Biochemist: Which surface of the target does this antibody Fv cover?

Structural biologist: A patch of helices and adjoining loops on a bacterial phosphoenolpyruvate--glycerone phosphotransferase. Every structure and binding outcome here is computed rather than measured.

Biochemist: The target sequence is: MTESHAEAAAQTLRTDLVGIVVVSHSRPLARAAVELASEMVQADSRPTIRIAAGLDEHTLGTDAAAVSSAVEELSGCPGILVLVDLGSSILSAEMAGEFLGPEVSAKMRISPAPLVEGLLVAAITASTGVDLEAVASEAARALEPKQKQIG

The starting Fv, numbered sequentially along each chain, is: VH: QVQLQQSGPRLVRPSQTLSLTCAISGDSGTIGVSVDSWIRQSPSRGLEWLGRTVSKSPVANKYAVSVESRITVNPDTSRNQFTLQLNSVTPEDTALYYCARLGKFPNDGLVLDYWGQGTLVTVSS VL: QSALTQPASVSGSPGQSITISCTGTSSDIGRYDVVHWYQQHPDKAPKVLLYENSYRASGVSSRFSGSKSGNTASLTISGLQAEDQADYHCQSLAGVLVYVFGGGTKLTVL

Predicted starting complex, target first:
């Protein structure tokens, strides 16, 4: 096996782990958040993370069709956690559920977690191989450590 | 550049079915899904959303509670149009009927941006 | 699924500012946090004026502004002009891709 096969395999879906979709108005923000979360998880246990953010590289916005495509790519995962940044990204994720069939949309869960903290917790938790309920539960608690430190 | 053109009768008798068609033209880039609605307007009720269909999606249509027992909206993607059927009409269904399409605004076009020209339908014996 | 509440009419003189309110519930405006505004001149279809509470549609004057607090949205027109005389409709969501409109407000410019 050559080094190039190992790098190409990094794009392979991890259908044995809960998948994660990051929905954001800002593509650069979403990429930075994913980069940070990925550094907290070793490459050989990292869950698959997809981004649906911005209208293009430089244009803010959300696109429910892009969200539905990202979720569809992860339909082979045992579950899909969807993280969002602001108001209309929540609505875009909900609209994406309306575009998907009931089988796929039943596998997705939109999280109330803050995007950055939720993504870090979700990626770490998913890397252990637990199911969607466990990943979603831990992600929803992502704010607790930060709140405890602030008081 | 998307244009919506309505057609259908302007007079319908009580207890009959009101049928309207909305034909969509222009380069919409129909690769994705579209969300198409019927809305009506009367002096007493203002604008009233009646229902919508989502093209190329397995998701069922949704209708306003006020008409849900009598309404059907049918997409016809082969002719790039959609229809309204409202059964068992009464004079209270007299209104100016519009079709509309969800626009592509920066945040998913959550707004009804494209409207047909309107069809005034009178329900009278 | 009640309509959103708007005043039936509002009037003002040229140069003045006016505000049109749109009140919903915790099930529509309060839940989805989104209100759109449409301007409708006589014998015309409604046209998008503001979207997502405060963003102006293309070509809309900065004299039009919007805000939302709790279950109430407001459309403000400053520097009122004769051509602003029209019907104004607010719209929110009552569910995902389920829409609800206000009763409409007739603005008269005196």
């Amino acid at each position: 096996m050559t080094e190039s096969h190992a790098e190409a395999a990094a794009q392979t879906l991890r259908t044995d782990l809960v998948g994660i979709v990051v929905v954001s108005h800002s593509r650069p923000l979403a990429r930075a958040a994913v980069e940070l979360a990925s550094e907290m998880v070793q490459a050989d246990s990292r869950p698959t993370i997809r981004i649906a953010a911005g209208l293009d590289e430089h244009t803010l916005g959300t696109d429910a069709a892009a969200v539905s495509s990202a979720v569809e790519e992860l339909s082979g995962c045992p579950g899909i956690l969807v993280l969002v940044d602001l108001g209309s990204s929540i609505l875009s994720a909900e609209m994406a559920g309306e575009f998907l069939g009931p089988e796929v949309s039943a596998k997705m869960r939109i999280s109330p977690a803050p995007l950055v903290e939720g993504l870090l917790v979700a990626a770490i938790t998913a890397s252990t191989g637990v199911d969607l309920e466990a990943v979603a539960s831990e992600a929803a608690r992502a704010l607790e450590p930060k709140q405890k430190q602030i008081g | 550049q998307v244009q919506l053109q309505q057609s259908g009768p302007r007079l319908v008798r009580p207890s009959q079915t009101l049928s309207l068609t909305c034909a969509i033209s222009g380069d919409s880039g129909t690769i994705g899904v579209s969300v198409d609605s019927w809305i009506r307007q009367s002096p007493s009720r203002g604008l009233e959303w009646l229902g919508r269909t989502v093209s190329k999606s397995p998701v069922a249509n949704k209708y306003a509670v006020s008409v849900e027992s009598r309404i059907t909206v049918n997409p016809d993607t082969s002719r790039n149009q959609f229809t309204l059927q409202l059964n068992s009409v009464t004079p209270e269904d007299t209104a100016l009927y519009y079709c509309a399409r969800l626009g592509k605004f920066p945040n998913d076009g959550l707004v009804l941006d494209y409207w047909g020209q309107g069809t005034l339908v009178t329900v009278s014996s | 699924q009640s309509a959103l509440t708007q005043p039936a009419s509002v009037s003002g003189s040229p140069g003045q500012s006016i505000t049109i309110s749109c009140t919903g519930t915790s099930s529509d405006i309060g839940r989805y946090d989104v209100v759109h505004w449409y301007q409708q001149h006589p014998d015309k279809a409604p046209k998008v004026l503001l979207y997502e509470n405060s963003y102006r549609a293309s070509g809309v004057s900065s004299r039009f502004s919007g805000s939302k607090s709790g279950n109430t949205a407001s459309l403000t027109i400053s520097g009122l002009q004769a051509e602003d005389q029209a019907d104004y409709h607010c719209q929110s969501l009552a569910g995902v891709l389920v829409y609800v409109f206000g009763g409409g407000t007739k603005l008269t410019v005196l």

How does heavy N107R, in CDR-H3, compare with this parent?

Structural biologist: It is predicted to diminish binding sharply. Heavy Asn107 only grazes target His25, Thr62 and Ser88, and with arginine the Fv cannot be placed reliably. A long, charged side chain may not fit there.

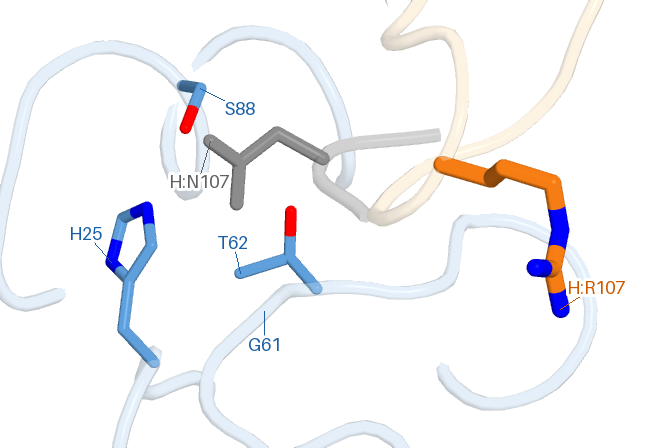
Heavy N107R overlaid on the parent's pose, with the old side chain gray, the new one orange, and target His25, Thr62 and Ser88 blue. In every panel, a dashed line is a polar contact in that particular model; a bond that most other predictions lack is treated as absent in the text.

Biochemist: What about heavy P106G + N107F, in the same loop?

Structural biologist: The calculation strongly disfavors it. Heavy Pro106 has no stable contact to lose, and the mutant yields no trustworthy pose. Glycine might loosen the loop, or phenylalanine might be too bulky a replacement for Asn107, but the effects cannot be separated.

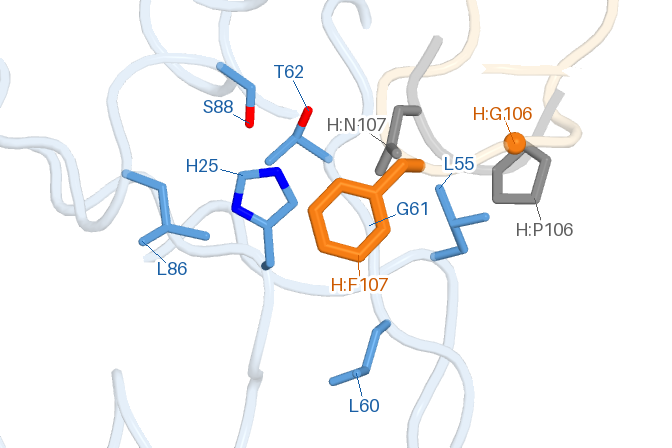
Heavy P106G + N107F, with target His25, Leu55, Thr62 and Ser88.

Biochemist: And heavy V59K + light L97Y, in CDR-H2 and CDR-L3?

Structural biologist: Predicted binding diminishes steeply. Heavy Val59 has no consistent partner, whereas light Leu97 rests against target Met95 and Phe99. The mutant's placement is uncertain. Tyrosine could crowd that hydrophobic contact, though the lysine may also matter.

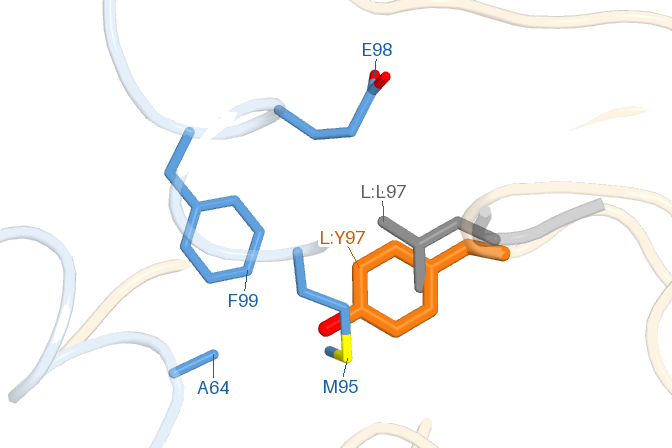
Light L97Y overlaid on the parent's pose, with target Met95, Glu98 and Phe99.

Biochemist: What does heavy A60N do in CDR-H2?

Structural biologist: It is predicted to boost binding, and this mutant becomes the parent. Alanine makes no lasting contact, but asparagine hydrogen-bonds to the backbone of target Glu98 and Leu100. An amide plausibly suits this helix end, where backbone groups are left available. Heavy Ser57 also gains a bond to the target's Leu100 backbone, while heavy Asp108 loses one to target Thr62.

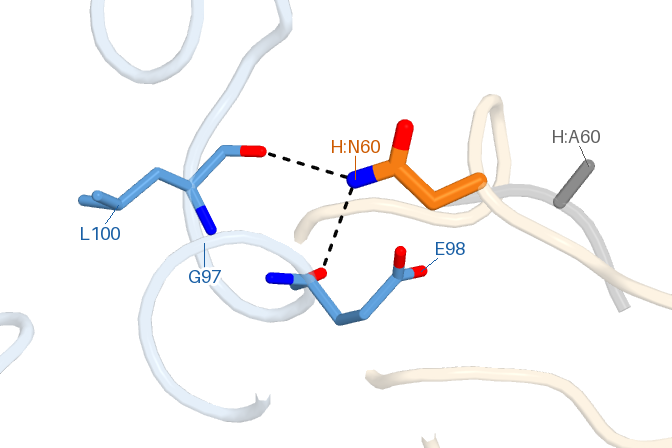
Heavy A60N, with target Gly97, Glu98 and Leu100.

Biochemist: How does heavy I31G, in CDR-H1, fare?

Structural biologist: Predicted binding is essentially unchanged, so the parent stays. Isoleucine lies against target Ala65, and glycine gives that up. The contact apparently contributes little.

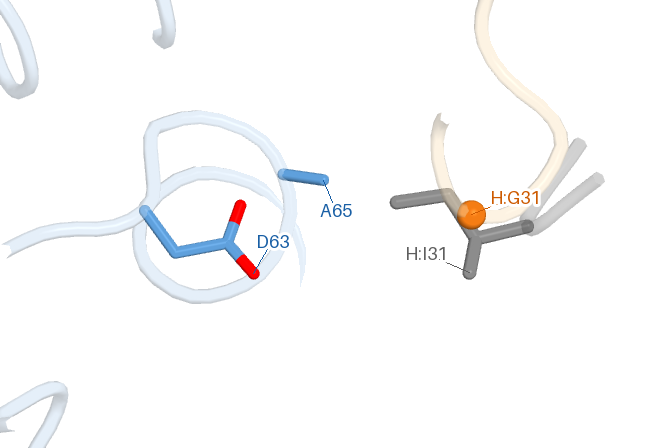
Heavy I31G, with target Asp63 and Ala65.

Biochemist: And heavy P106N, in CDR-H3?

Structural biologist: The calculation is indifferent, and the edit is not kept. Proline in this parent touches target Leu55, as does asparagine. Heavy Phe105 gains a backbone-to-backbone hydrogen bond with target Ala64, and light Tyr32 meets target Leu91, without evident net benefit.

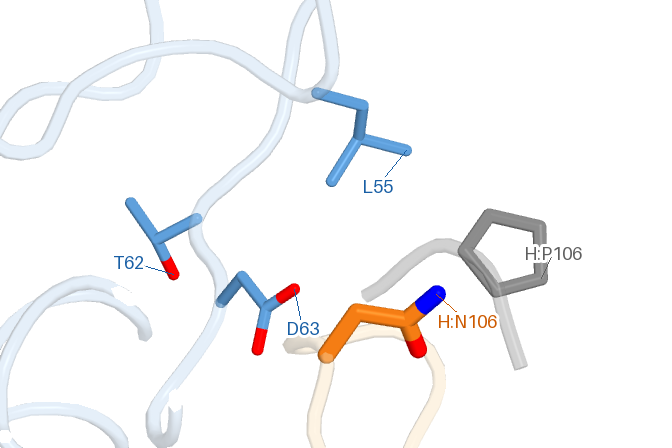
Heavy P106N, with the parent overlaid on the mutant's pose beside target Leu55, Thr62 and Asp63.

Biochemist: What happens with heavy V54Y, in CDR-H2?

Structural biologist: It is predicted to diminish binding greatly. Valine sits against target Phe99, while tyrosine leaves no dependable model of the complex. Space beside the target's ring is probably too limited for another ring.

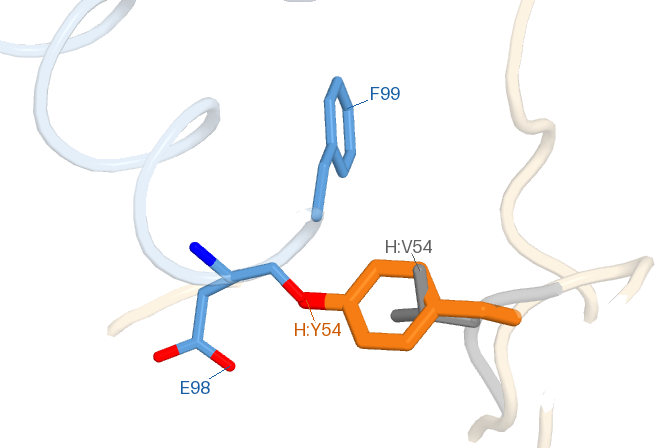
Heavy V54Y overlaid on the parent's pose, with target Glu98 and Phe99.

Biochemist: And light L97R, in CDR-L3?

Structural biologist: It is heavily disfavored by the calculation. Leucine here contacts target Met95 and Glu98. Arginine could in principle pair with that glutamate, yet no credible pose emerges. Together with the earlier tyrosine mutant, this suggests a preference for a moderately sized, nonpolar side chain.

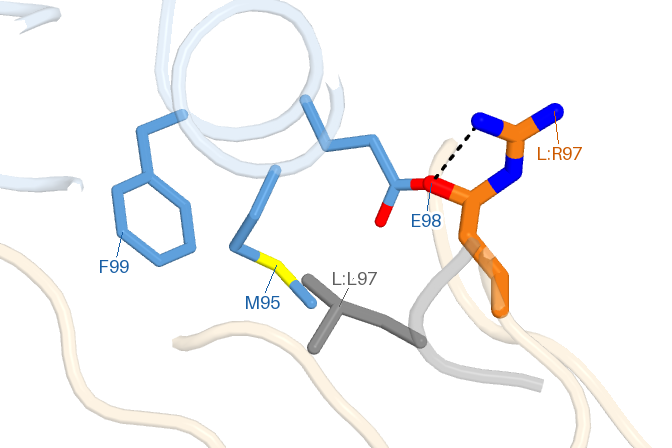
Light L97R, with target Met95, Glu98 and Phe99.

Biochemist: What about heavy S57H, in CDR-H2?

Structural biologist: The calculation favors it, and it joins heavy A60N in the parent. Serine hydrogen-bonds to the backbone of target Phe99 and Leu100. Histidine bonds to that of Phe99 and Gly101 and also leans on Leu100 and Gly101, so its ring seems to add packing while still serving the loop's polar backbone. Light Tyr32 also gains contact with target Leu91.

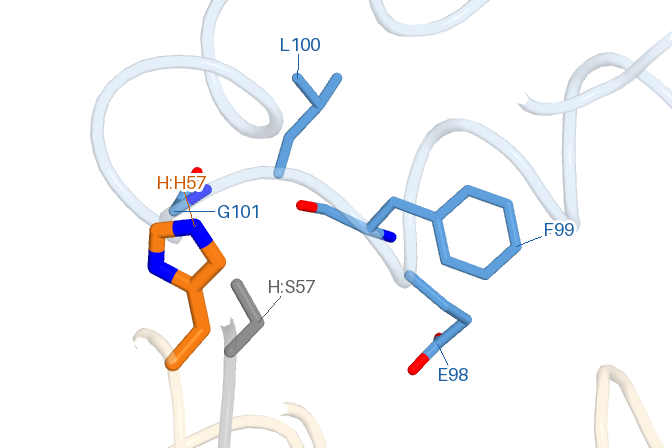
Heavy S57H, with target Phe99, Leu100 and Gly101.

Biochemist: How does heavy T30I + I31G, in CDR-H1, compare?

Structural biologist: The pair is predicted to boost binding, and both edits are carried forward. Neither old residue holds a contact in this parent. Heavy Ile30 now settles against target Phe99, while heavy Gly31 brushes target Ala65, Ser68 and Phe99. Extra hydrophobic cover for Phe99 is a plausible reason. Glycine alone is neutral in an earlier parent, but here it might help position the isoleucine.

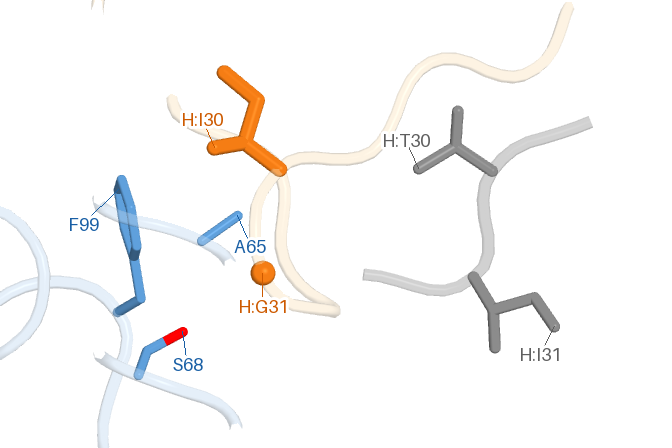
Heavy T30I + I31G, with the parent overlaid on the mutant's pose beside target Ala65, Ser68 and Phe99.

Biochemist: What does heavy D108N do in CDR-H3?

Structural biologist: It diminishes predicted binding. Aspartate hydrogen-bonds to target Thr62, Ser92 and the Ala64 backbone, and nestles against Thr62, Asp63, Ala64 and Met95. Asparagine retains only the packing with Thr62, and heavy Asn107 loses its bond to that residue's backbone. The carboxylate's ability to accept hydrogen bonds seems to outweigh any repulsion from nearby target Asp63.

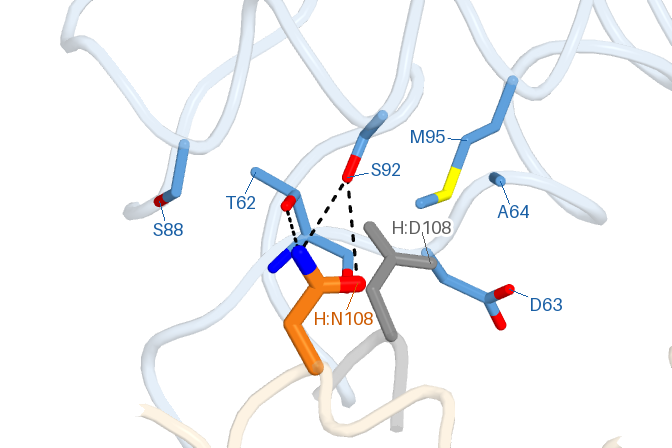
Heavy D108N, with target Thr62, Asp63, Ala64, Ser92 and Met95.

Biochemist: And heavy R52N, in CDR-H2?

Structural biologist: It is strongly disfavored by the calculation. Arginine forms a salt bridge with target Glu98, whereas the shorter, neutral asparagine finds no regular partner. Heavy Ile30 also leaves target Phe99, and heavy Asp108 loses its bonds to target Thr62. New contacts from heavy Pro106 and Asn107 apparently cannot compensate.

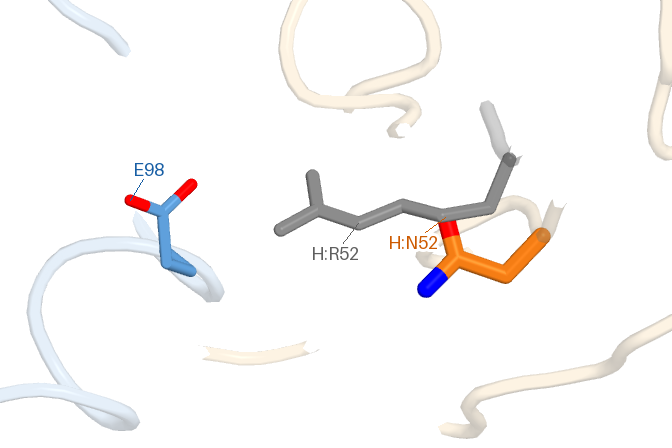
Heavy R52N, with target Glu98.

Biochemist: What about light L93F, in CDR-L3?

Structural biologist: Binding is predicted to diminish sharply. Leucine lies against target Leu91, but phenylalanine meets Met95 instead. Despite some gains elsewhere, heavy Asp108 loses its packing with target Thr62 and Met95, and heavy His57 its bond to target Gly101. The larger ring may disturb the surrounding fit.

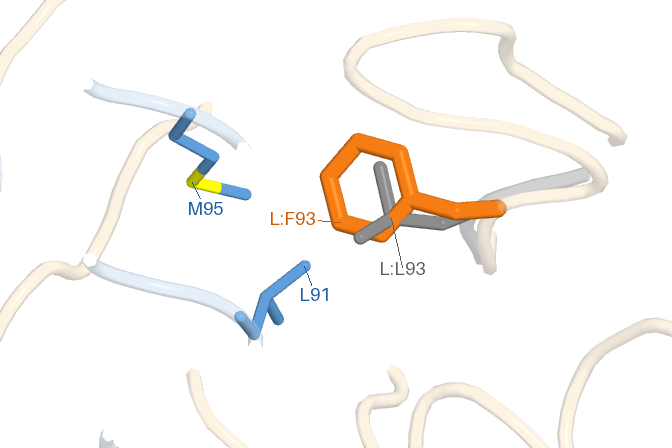
Light L93F, with target Leu91 and Met95.

Biochemist: How does light V34L, in CDR-L1, fare?

Structural biologist: The calculation disfavors it. Both side chains merely skim target Leu91, so the local contacts do not explain the result. The effect may be indirect, since heavy Asp108 loses its hydrogen bonds to target Thr62 and light Leu97 comes away from target Phe99.

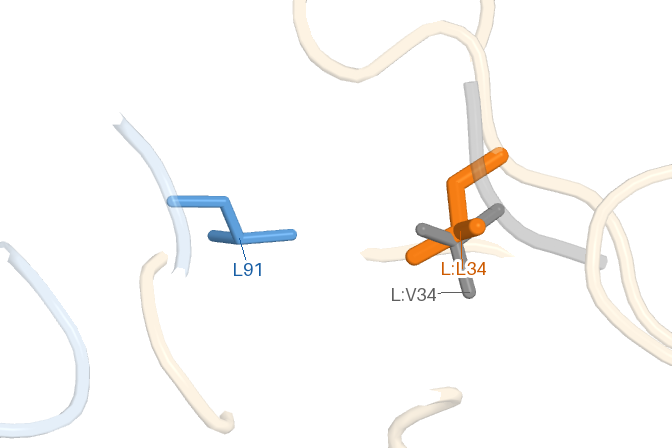
Light V34L, with target Leu91.

Biochemist: And heavy G31S + V33S, in CDR-H1?

Structural biologist: That is predicted to diminish binding greatly. Neither serine engages the target consistently, so heavy Val33's packing against target Phe99 disappears along with the glycine's glancing contacts. Heavy Asp108 also loses part of its hold on target Thr62. Removing nonpolar cover from Phe99 is a likely cost, but either edit could contribute.

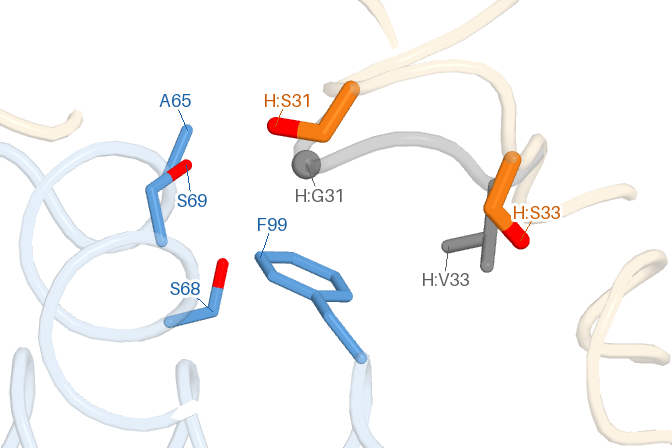
Heavy G31S + V33S, with target Ala65, Ser68 and Phe99.

Biochemist: What happens with heavy V33Y + light Y32F, in CDR-H1 and CDR-L1?

Structural biologist: It is disfavored by the calculation. Heavy Tyr33 keeps valine's contact with target Phe99, adds Ala65 and hydrogen-bonds to Ser68. Light Phe32, however, gives up target Leu91 for a faint touch on Glu94. The pose shifts, bringing heavy Val54 and His57 onto target Phe99 and taking heavy Ile30 off it, while heavy Lys104 trades its salt bridge with target Asp63 for a bond to the Thr62 backbone. Neither edit can be singled out.

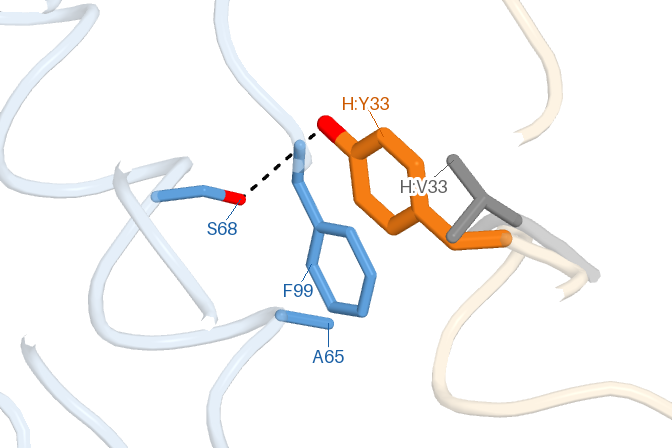
Heavy V33Y, with the parent overlaid on the mutant's pose beside target Ala65, Ser68 and Phe99.

Biochemist: And heavy R52W + D108N, in CDR-H2 and CDR-H3?

Structural biologist: Predicted binding diminishes steeply. Tryptophan offers no stable contact in place of the salt bridge to target Glu98, and heavy Asn108 rests on target Leu91 instead of bonding around Thr62 and Ser92. This agrees with the single mutants at both positions, though each edit's share is unknown.

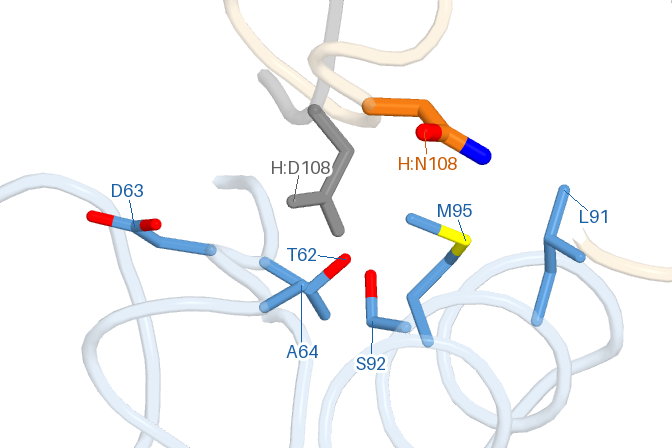
Heavy D108N in the double mutant, with target Thr62, Leu91, Ser92 and Met95.

Biochemist: Which design ranks highest overall?

Structural biologist: The one carrying heavy T30I + I31G + S57H + A60N. The calculation favors it over the start by a wide margin, and its interface is predicted with confidence.

Its sequence is: VH: QVQLQQSGPRLVRPSQTLSLTCAISGDSGIGGVSVDSWIRQSPSRGLEWLGRTVSKHPVNNKYAVSVESRITVNPDTSRNQFTLQLNSVTPEDTALYYCARLGKFPNDGLVLDYWGQGTLVTVSS VL: QSALTQPASVSGSPGQSITISCTGTSSDIGRYDVVHWYQQHPDKAPKVLLYENSYRASGVSSRFSGSKSGNTASLTISGLQAEDQADYHCQSLAGVLVYVFGGGTKLTVL

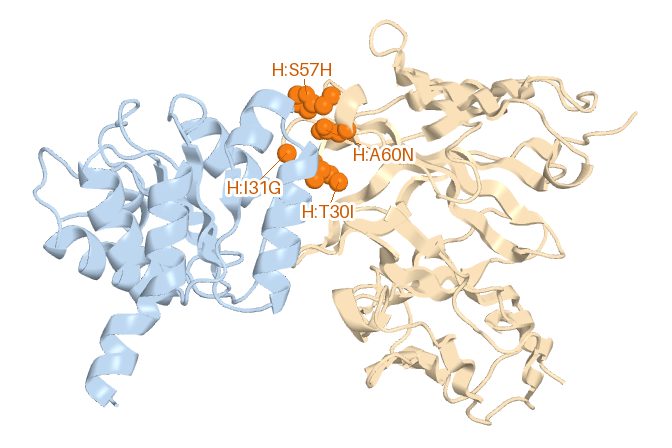
The whole complex, with the target pale blue, the Fv pale orange, and the side chains of heavy T30I + I31G + S57H + A60N as orange spheres.

Biochemist: So what does this target want from a binder?

Structural biologist: The predictions favor aliphatic cover for its hydrophobic residues: heavy Ile30, Val33 and Val35 around target Phe99, heavy Leu110 and light Leu97 on target Met95, and light Leu93 on target Leu91. They also favor matched polar partners, with heavy Arg52 and Lys62 paired to target Glu98, and the carboxylate of heavy Asp108 beside target Thr62 and Ser92. Where the target's helix runs out into a loop, from Glu98 to Gly101, they reward side chains that hydrogen-bond to backbone, as heavy Asn60 and His57 do.

They argue against removing the charge at heavy 52 or 108, and against larger side chains at heavy 54 and 107 or light 34, 93 and 97, even where the existing residue makes little contact.